# Substitutions in a nanobody directed at alpha-ribazole phosphatase

A tyrosine, held in a loop and offering both an aromatic face and a hydrogen-bonding hydroxyl, marked the site examined on alpha-ribazole phosphatase from a Chloroflexota bacterium. The binder was a nanobody (VHH). All structures and binding outcomes described here came from computation, not measurement.

Target sequence: MRKIILVRHGQTNSNIAGTTQGHTDTSLNETGIVQAQKTGEYIRKNYNISESWSSDLTRCQMTINQITKKFTTTKLLREMSFGNWENKKFQVLKKQFPELTKMFVQGSEKFKAPKGESFQDMADRSIRFISKLNDEDNQGDYLIVTHGGLLRILIISFLNMPMKNSVNFYFDNCSITEIAYDLSNNSLLTKLNATEHLK

Starting nanobody: QVQLVESGGGMVQPGGSLRLSCAASGFIFSNNWMSWVRRAPGKGPEWVSYINPDGDIIDYADSVKGRFTISRDNAKNTLYLQMNSLKPEDTALYYCARAADFFHLGSGGIWGQGTQVTVSS

Folding the sequences together gives this model.
């Protein structure tokens, strides 16, 4: 089995302020940069990474640049697009759109922000990305740097779980999650949301 | 691992006060949004209050505004809920929860065992 090492990008100011990001191209804050550096030190010491992928959004690229200099970017690993809800405080959105925000929090298949993506749109992208992993012919472990929402979708895809259960997973900034994976779609969650390296 | 241990619950008469505490360990407390959630007998979870990592963004459910105060001490890794003017409807099991960002506060991030608050005459 190959190890798939999943990392959520480091902290941004939007994370602190409760502001939606989606496809809006935010950067790491100072805490996020330190988190990424510590994550890079840990990963280089503990894994033999043969291939690396990142969301093309800046916060993910800034994170993976602290881990390795050789990686592929892809839009398939982007966070959920929030469309018209981007760059808004979620507490304001909750007051303005109580039913739609409830759907988001519950992981409802009916959720879609205006001009944004649904959970199914995320799942469709994740399937295409996982197919790319299956096409690779090398011997090492894989590194993936992405976003909290997309991580939830990737986990349910690897574990063959219902989409509604994606909201039952929680990922800290620069947390490490580890899946033992093979081509017969046998996947084991061997580490979830590890943050010891950040202390 | 991640631990959230609530305390300070108990039985109190209407109009009374309690202060709940949540001792946090196993994660970087100062990087996390924290919240209080309650579950009354036979009901689903109800959000009570949240506070951001720096402590400068705070909100409350309408049912508790003006009576409850959330606070945090990042040096002691502790979250607090001061509950004043308690009503029988505040009777519930109170949980603290954490999240790296605002989006995870409402998605089942309840981690503690809870502390019981009972308001009765």
């Amino acid at each position: 089995m190959r190890k798939i090492i999943l990392v959520r990008h480091g902290q941004t100011n939007s994370n602190i302020a409760g502001t939606t990001q989606g496809h809006t191209d935010t950067s790491l804050n100072e805490t996020g940069i330190v988190q990424a550096q510590k994550t890079g030190e840990y990963i280089r010491k503990n894994y033999n990474i043969s291939e690396s992928w990142s969301s093309d959004l800046t916060r993910c690229q800034m994170t993976i640049n602290q881990i390795t200099k050789k990686f592929t970017t892809t839009k398939l690993l982007r966070e959920m697009s929030f469309g018209n809800w981007e760059n808004k405080k979620f507490q304001v959105l909750k007051k303005q759109f109580p039913e739609l925000t409830k759907m988001f929090v519950q992981g409802s298949e009916k959720f879609k922000a205006p001009k944004g993506e649904s959970f199914q749109d995320m799942a469709d992208r994740s399937i295409r990305f996982i197919s790319k992993l299956n096409d690779e012919d090398n011997q090492g472990d894989y590194l993936i740097v992405t976003h909290g929402g997309l991580l939830r979708i990737l986990i349910i895809s690897f574990l063959n779980m219902p989409m509604k259960n994606s909201v039952n997973f929680y990922f800290d900034n620069c947390s490490i999650t580890e899946i033992a994976y093979d081509l017969s779609n046998n996947s084991l969650l061997t580490k979830l949301n590890a943050t010891e390296h950040l202390k | 691992q991640v631990q959230l241990v609530e305390s300070g619950g108990g039985m109190v008469q209407p109009g009374g006060s309690l202060r709940l505490s949540c001792a946090a360990s196993g994660f970087i407390f100062s990087n996390n949004w924290m919240s209080w959630v309650r579950r009354a007998p036979g009901k689903g979870p109800e959000w009570v209050s949240y506070i951001n990592p720096d402590g400068d963004i705070i909100d409350y459910a309408d049912s508790v505004k003006g009576r409850f105060t959330i606070s945090r001490d990042n040096a002691k890794n502790t979250l607090y809920l001061q509950m004043n003017s308690l009503k029988p409807e505040d009777t519930a099991l109170y949980y603290c929860a954490r999240a790296a960002d605002f989006f995870h506060l409402g998605s089942g991030g309840i981690w503690g065992q809870g502390t019981q608050v009972t308001v009765s005459s």

Residues were numbered sequentially along each chain, without an antibody numbering scheme. In the starting model that tyrosine, target Y170, was surrounded by binder N32 from CDR1 and R98, A100 and H104 from CDR3. CDR3 also reached target R8, R152 and D172 and the rings of target F90 and F104, while CDR1 and CDR2 lay along target N15 to G18. Each round altered the best design so far, called the parent, and was judged against it.

Round 1. Under I57F+A100R, predicted binding was worse, and the parent was kept. Binder I57 in CDR2 had rested on target A17, while A100 had lain against target D172 and hydrogen-bonded through its backbone to target Y170. The variant could not be placed reliably. Either larger side chain may have crowded the interface, but their effects were not separated.

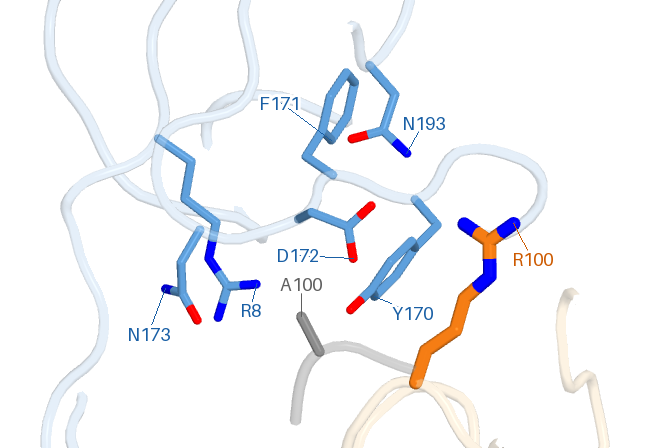
A100R near target R8, Y170 and D172, with the old side chain in gray, the new one in orange and target residues in blue. These views use one predicted model apiece and draw its polar contacts as dashes; the text goes by what most predictions agree on, which may be fewer bonds.

Round 2. Computed against the parent, N52V was negative for binding and was dropped. Binder N52 in CDR2 had formed a hydrogen bond to the backbone of target I16. No dependable pose emerged for the variant, but a valine side chain cannot make that bond, which offered a plausible explanation.

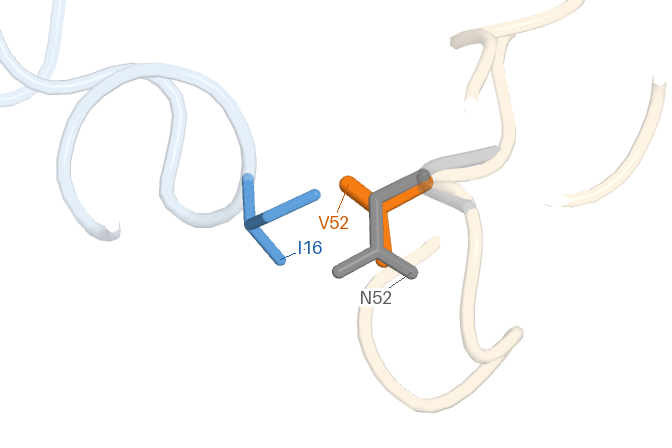
N52V laid onto the parent's pose, beside target I16.

Round 3. The predicted effect of F102S on binding was neutral, and the parent stood. In CDR3, the phenylalanine had leaned on target F90 and Q91, whereas serine met target G18. Binder A100 lost its contacts with target Y170 and D172, and binder D101 its salt bridge to target R8, while binder I28 reached target L198. The contacts did not explain why these losses were tolerated.

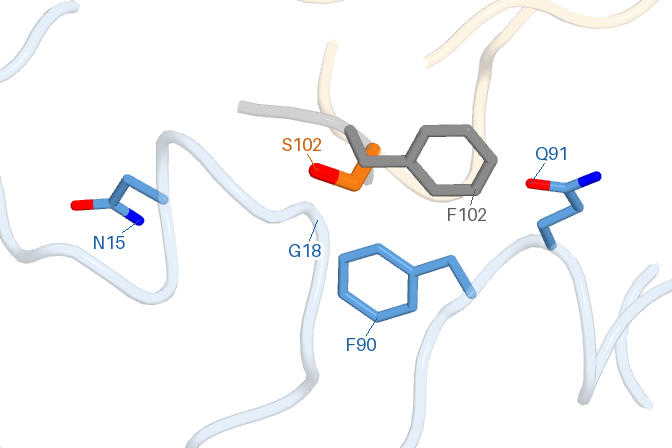
F102S with target G18, F90 and Q91.

Round 4. The F102L+H104Y variant was predicted to be a far stronger binder and became the parent. Leucine kept the contact with target F90 but gave up Q91. Tyrosine, like histidine, lay against target R152 and Y170, but it also reached target F171 and hydrogen-bonded to its backbone. Elsewhere, the backbone of binder I58 gained a bond to target Q91. The longer ring probably filled its pocket better, although this round alone could not divide the credit.

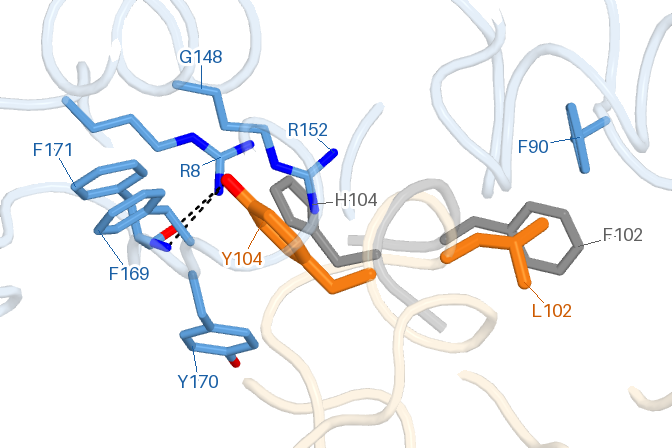
F102L+H104Y among target F90, R152, Y170 and F171.

Round 5. Carrying F103Y+Y104E, the nanobody was expected to bind far less readily, and neither substitution was retained. Binder F103 had rested against target F104 and R152, and binder Y104 against target R152, Y170 and F171. The modelled pose became uncertain. Adding a hydroxyl to one ring and replacing its neighbour with a carboxylate may have made this part of CDR3 too costly to bury.

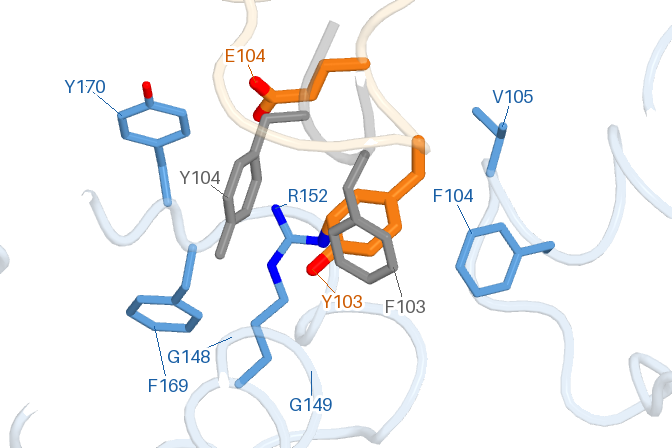
F103Y+Y104E with target F104, R152 and Y170.

Round 6. Under Y104H, modelled binding was worse, so the tyrosine stayed. Histidine still touched target Y170 but lost R152 and F171, including the backbone hydrogen bond. Binder D101 switched its salt bridge from target R8 to R152, and binder I58 lost its bond to target Q91. Because L102 was unchanged, this reversal indicated that the tyrosine had contributed to the gain in round 4.

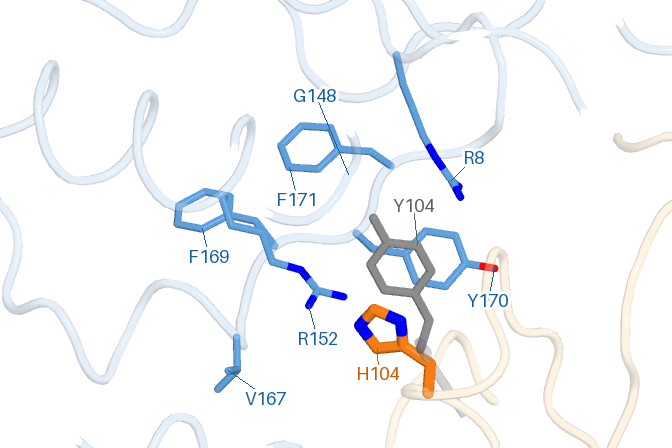
Y104H beside target R152, Y170 and F171.

Round 7. The computed outcome of D54S was flat for binding, and the parent was unchanged. Aspartate and serine at this CDR2 position both only grazed target I16, although binder F103 picked up a contact with target T20. The position seemed too peripheral for its charge to matter.

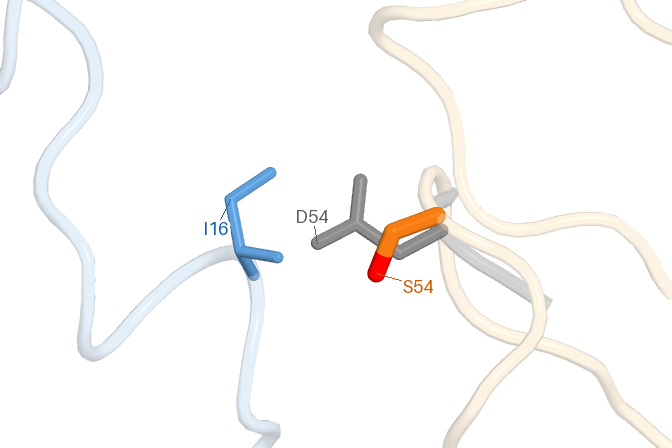
D54S next to target I16.

Round 8. The effect of N52R+R98L was a large reduction in predicted binding, and the pair was discarded. Binder N52 had bonded to the backbone of target I16. Binder R98 had lain against target Y170, hydrogen-bonded to it and formed a salt bridge with target D172. No trustworthy pose was obtained. Leucine could not supply those polar interactions, and arginine was perhaps too long for position 52.

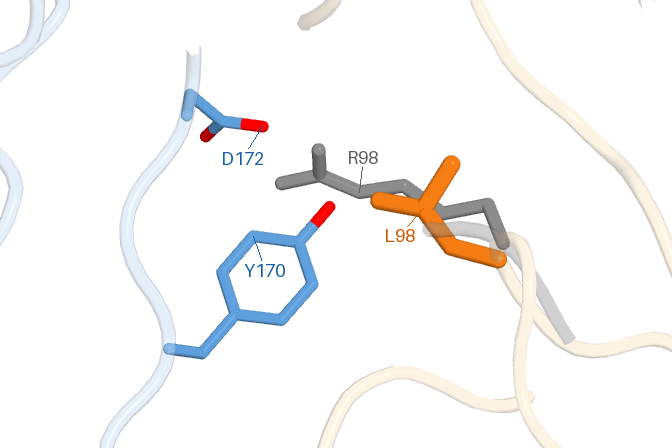
R98L laid onto the parent's pose, with target Y170 and D172.

Round 9. The G26E+L102M variant was modelled as a roughly equivalent binder and was not adopted. In CDR1, glutamate formed a salt bridge with target K199, which glycine had scarcely reached. Methionine added target G18 and Q91 to leucine's contact with F90, and the backbone of binder N31 bonded to target Q11. The extra contacts may have been offset by the cost of ordering flexible side chains.

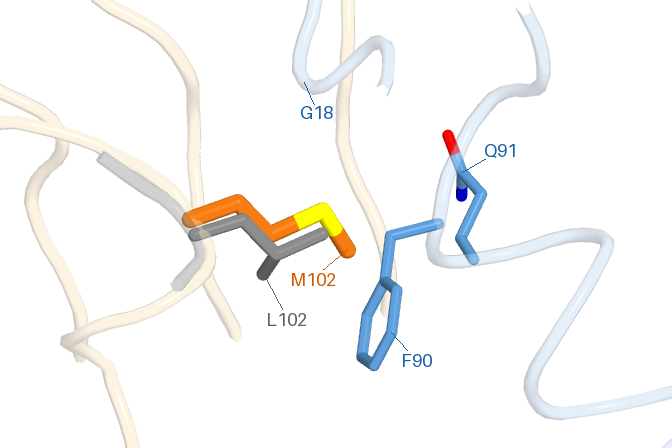
L102M among target G18, F90 and Q91.

Round 10. With L102I+G106L, the nanobody was predicted to bind more readily, and both substitutions were carried forward. Isoleucine met target G18 as well as F90. Further along CDR3, glycine had only brushed target V105, whereas leucine settled against both V105 and F90. Binder F103 gained target T20 and binder Y104 bonded to the backbone of target G148, while binder R98 lost its hydrogen bond to target Y170. Fuller hydrophobic cover around target F90 was a likely cause, though neither substitution was tested alone.

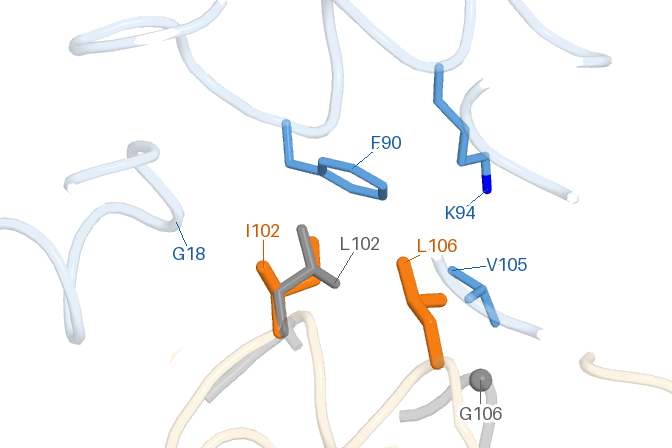
L102I+G106L with target G18, F90 and V105.

Round 11. Under F103Y+Y104D, computed binding was worse, and the parent was retained. At binder position 103, tyrosine kept target F104 but exchanged T20 and F90 for G149 and R152. Aspartate formed a salt bridge with target R152 and still touched Y170, but lost G148 and F171. The new charge pair apparently did not make up for the lost ring contacts.

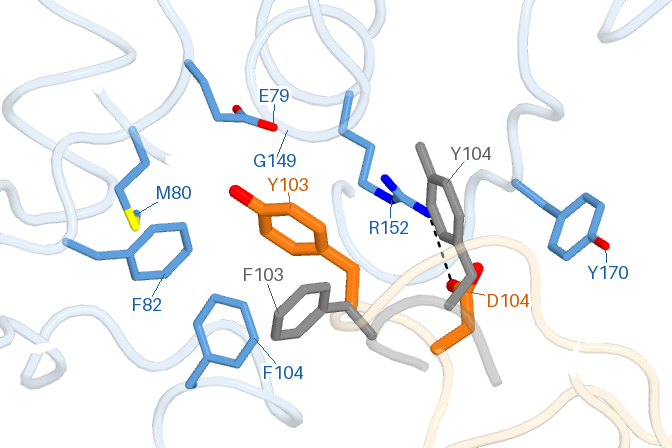
F103Y+Y104D near target F104, G149, R152 and Y170.

Round 12. Computed against the parent, G26R+Y104W left binding about level and was set aside. Binder residue 26, previously at the very edge of contact, made a backbone hydrogen bond to target K199. Tryptophan lay against target G148, R152 and Y170, without tyrosine's contact with F171 or its bond to the G148 backbone. This suggested that the bond was dispensable if a large ring remained.

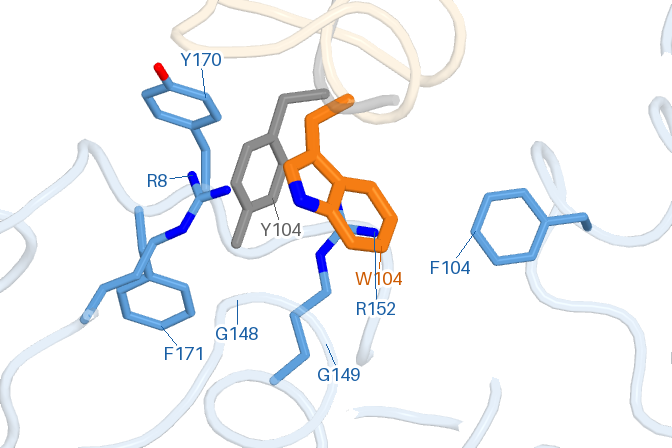
Y104W among target G148, R152, Y170 and F171.

Round 13. The effect of A100N was a reduction in predicted binding, so alanine remained. Asparagine preserved the backbone bond to target Y170 and added hydrogen bonds to target Y170, D172 and the F171 backbone. Among other shifts, however, binder A99 lost target Y170, and binder F103 lost target T20 and F90. The larger polar group may have won its bonds at the price of shedding water and displacing the loop.

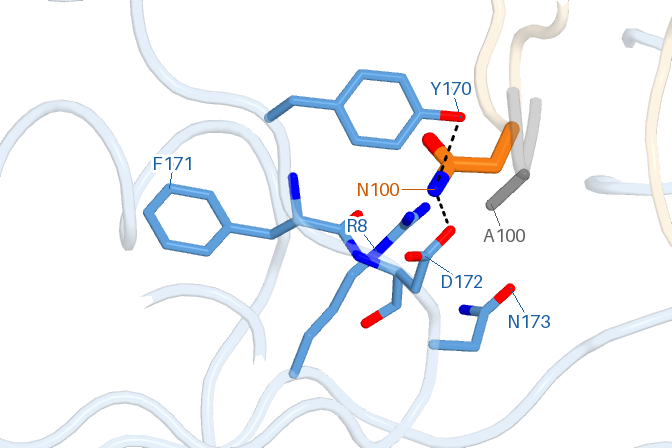
A100N beside target Y170, F171 and D172.

Round 14. The A99F+F103M variant was a weaker binder in the prediction and was not kept. Phenylalanine at CDR3 position 99 met only target Y170, as alanine had, while methionine kept target F90 and F104 and traded T20 for F82. Binder Y104 lost target F171 and its bond to target G148, and binder I58 lost its bond to target Q91. Either substitution could have disturbed the seating of the nanobody.

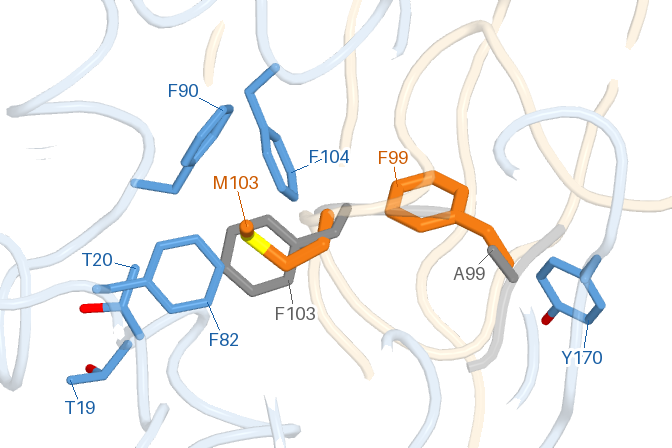
A99F+F103M with target T20, F82, F90, F104 and Y170.

Round 15. Bearing W33N+D101G, the nanobody was expected to bind far less readily, and the parent stood. Binder W33 in CDR1 had covered target I16, A17 and G18 and bonded to the N15 backbone, while binder D101 in CDR3 had paired with target R8. The variant's position on the target was unresolved. Probably the smaller residues could not replace these interactions, though the share of each remained unknown.

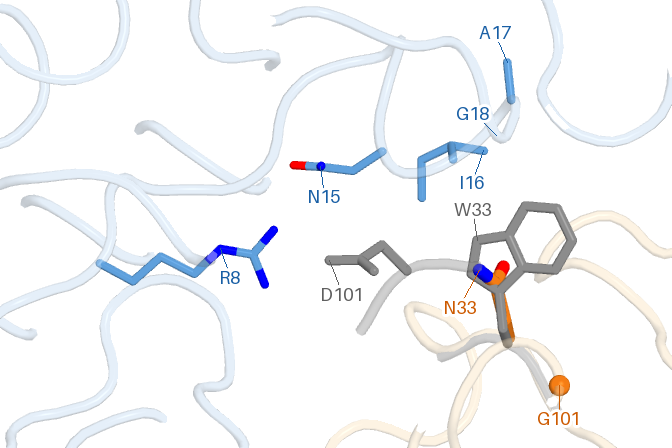
W33N+D101G laid onto the parent's pose, with target R8 and N15 to G18.

Round 16. Under Y104F, predicted binding was better, and the variant became the parent. Removing the hydroxyl ended the hydrogen bond to the backbone of target G148, but the ring kept its contacts with target G148, R152, Y170 and F171 and added R8. Burying the hydroxyl had perhaps cost more than its bond returned, implying that tyrosine's advantage over histidine lay mainly in its ring.

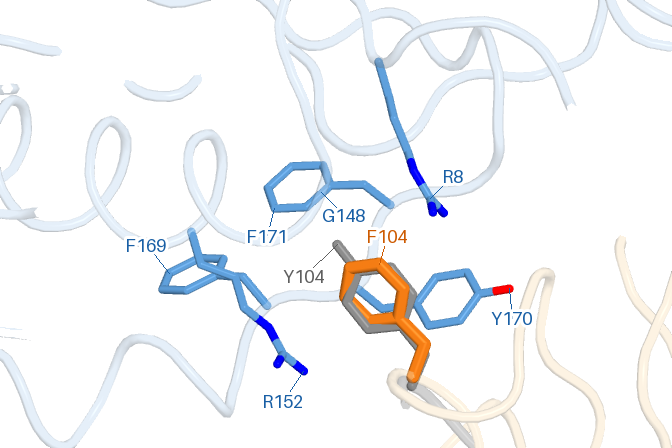
Y104F among target R8, G148, R152, Y170 and F171.

Round 17. The computed outcome of N52M+F104Q was strongly negative for binding, and both substitutions were rejected. Methionine removed the amide that had bonded to the backbone of target I16, and glutamine removed the ring seated among target R8, G148, R152, Y170 and F171. No reliable complex was modelled. Both losses plausibly contributed, given the earlier results at these positions.

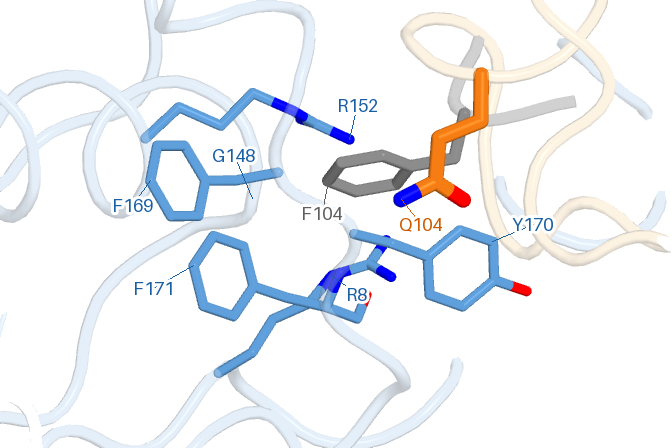
Binder F104Q with target R8, R152, Y170 and F171.

Round 18. Judged against the parent, F104W+I110R reduced predicted binding and was not carried forward. Tryptophan kept target R152, Y170 and F171 but lost R8 and G148. In CDR3, I110 had rested on target Y170, whereas arginine only skimmed target N193. Binder S107 also lost its hydrogen bond to target R152. An oversized ring, reduced cover of target Y170, or both could have been responsible.

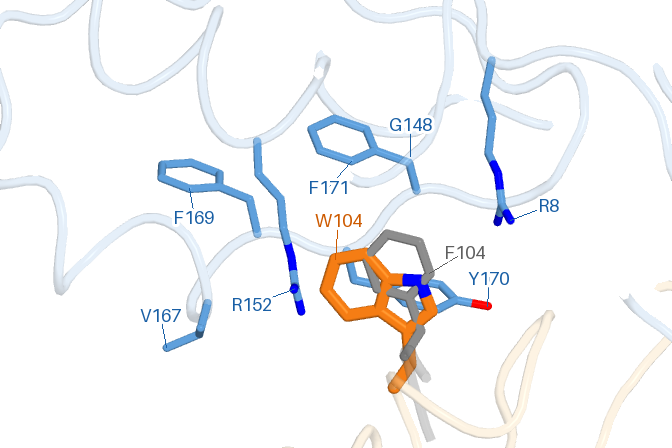
Binder F104W near target R8, G148, R152 and Y170.

The best design overall was that of round 16, which differed from the start by F102I+H104F+G106L. It was predicted to bind far better than the starting nanobody, and its interface was modelled with confidence.

Final nanobody: QVQLVESGGGMVQPGGSLRLSCAASGFIFSNNWMSWVRRAPGKGPEWVSYINPDGDIIDYADSVKGRFTISRDNAKNTLYLQMNSLKPEDTALYYCARAADIFFLLSGGIWGQGTQVTVSS

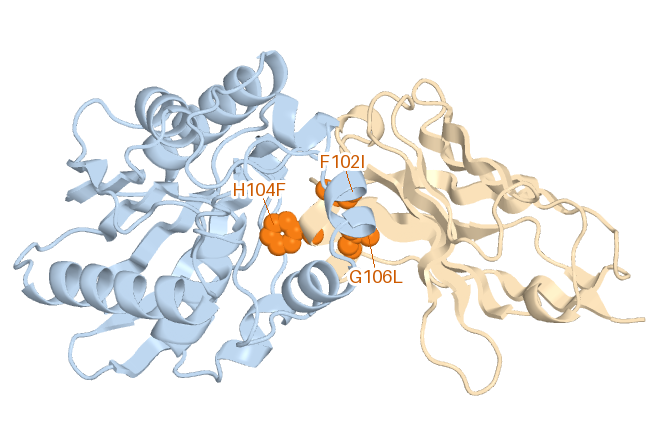
The whole final complex, with the target in pale blue, the binder in pale orange and side chains that differ from the start as orange spheres.

Taken together, the predictions favored a hydrophobic CDR3 held in place by polar contacts. The clearest preference was at binder position 104, where the pocket lined by target R8, G148, R152, Y170 and F171 suited phenylalanine best, followed by tyrosine and then histidine. Around target F90, the favored arrangement was binder F103 with the aliphatic pair I102 and L106, although position 102 tolerated varied side chains. The best model also retained binder W33 and N52 along the target N15 to G18 segment, D101 opposite target R8, R98 opposite target D172, and A99, A100 and I110 beside target Y170. Of these supporting residues, only N52 and A100 were tested singly.

The predictions disfavored larger residues at binder position 100, loss of the asparagine at 52, and every combination that replaced F103 or put an acid or amide at 104. Changing the charge at peripheral binder positions 26 and 54 brought no evident benefit. At this site they generally favored closely fitted nonpolar side chains over additional hydrogen bonds or salt bridges.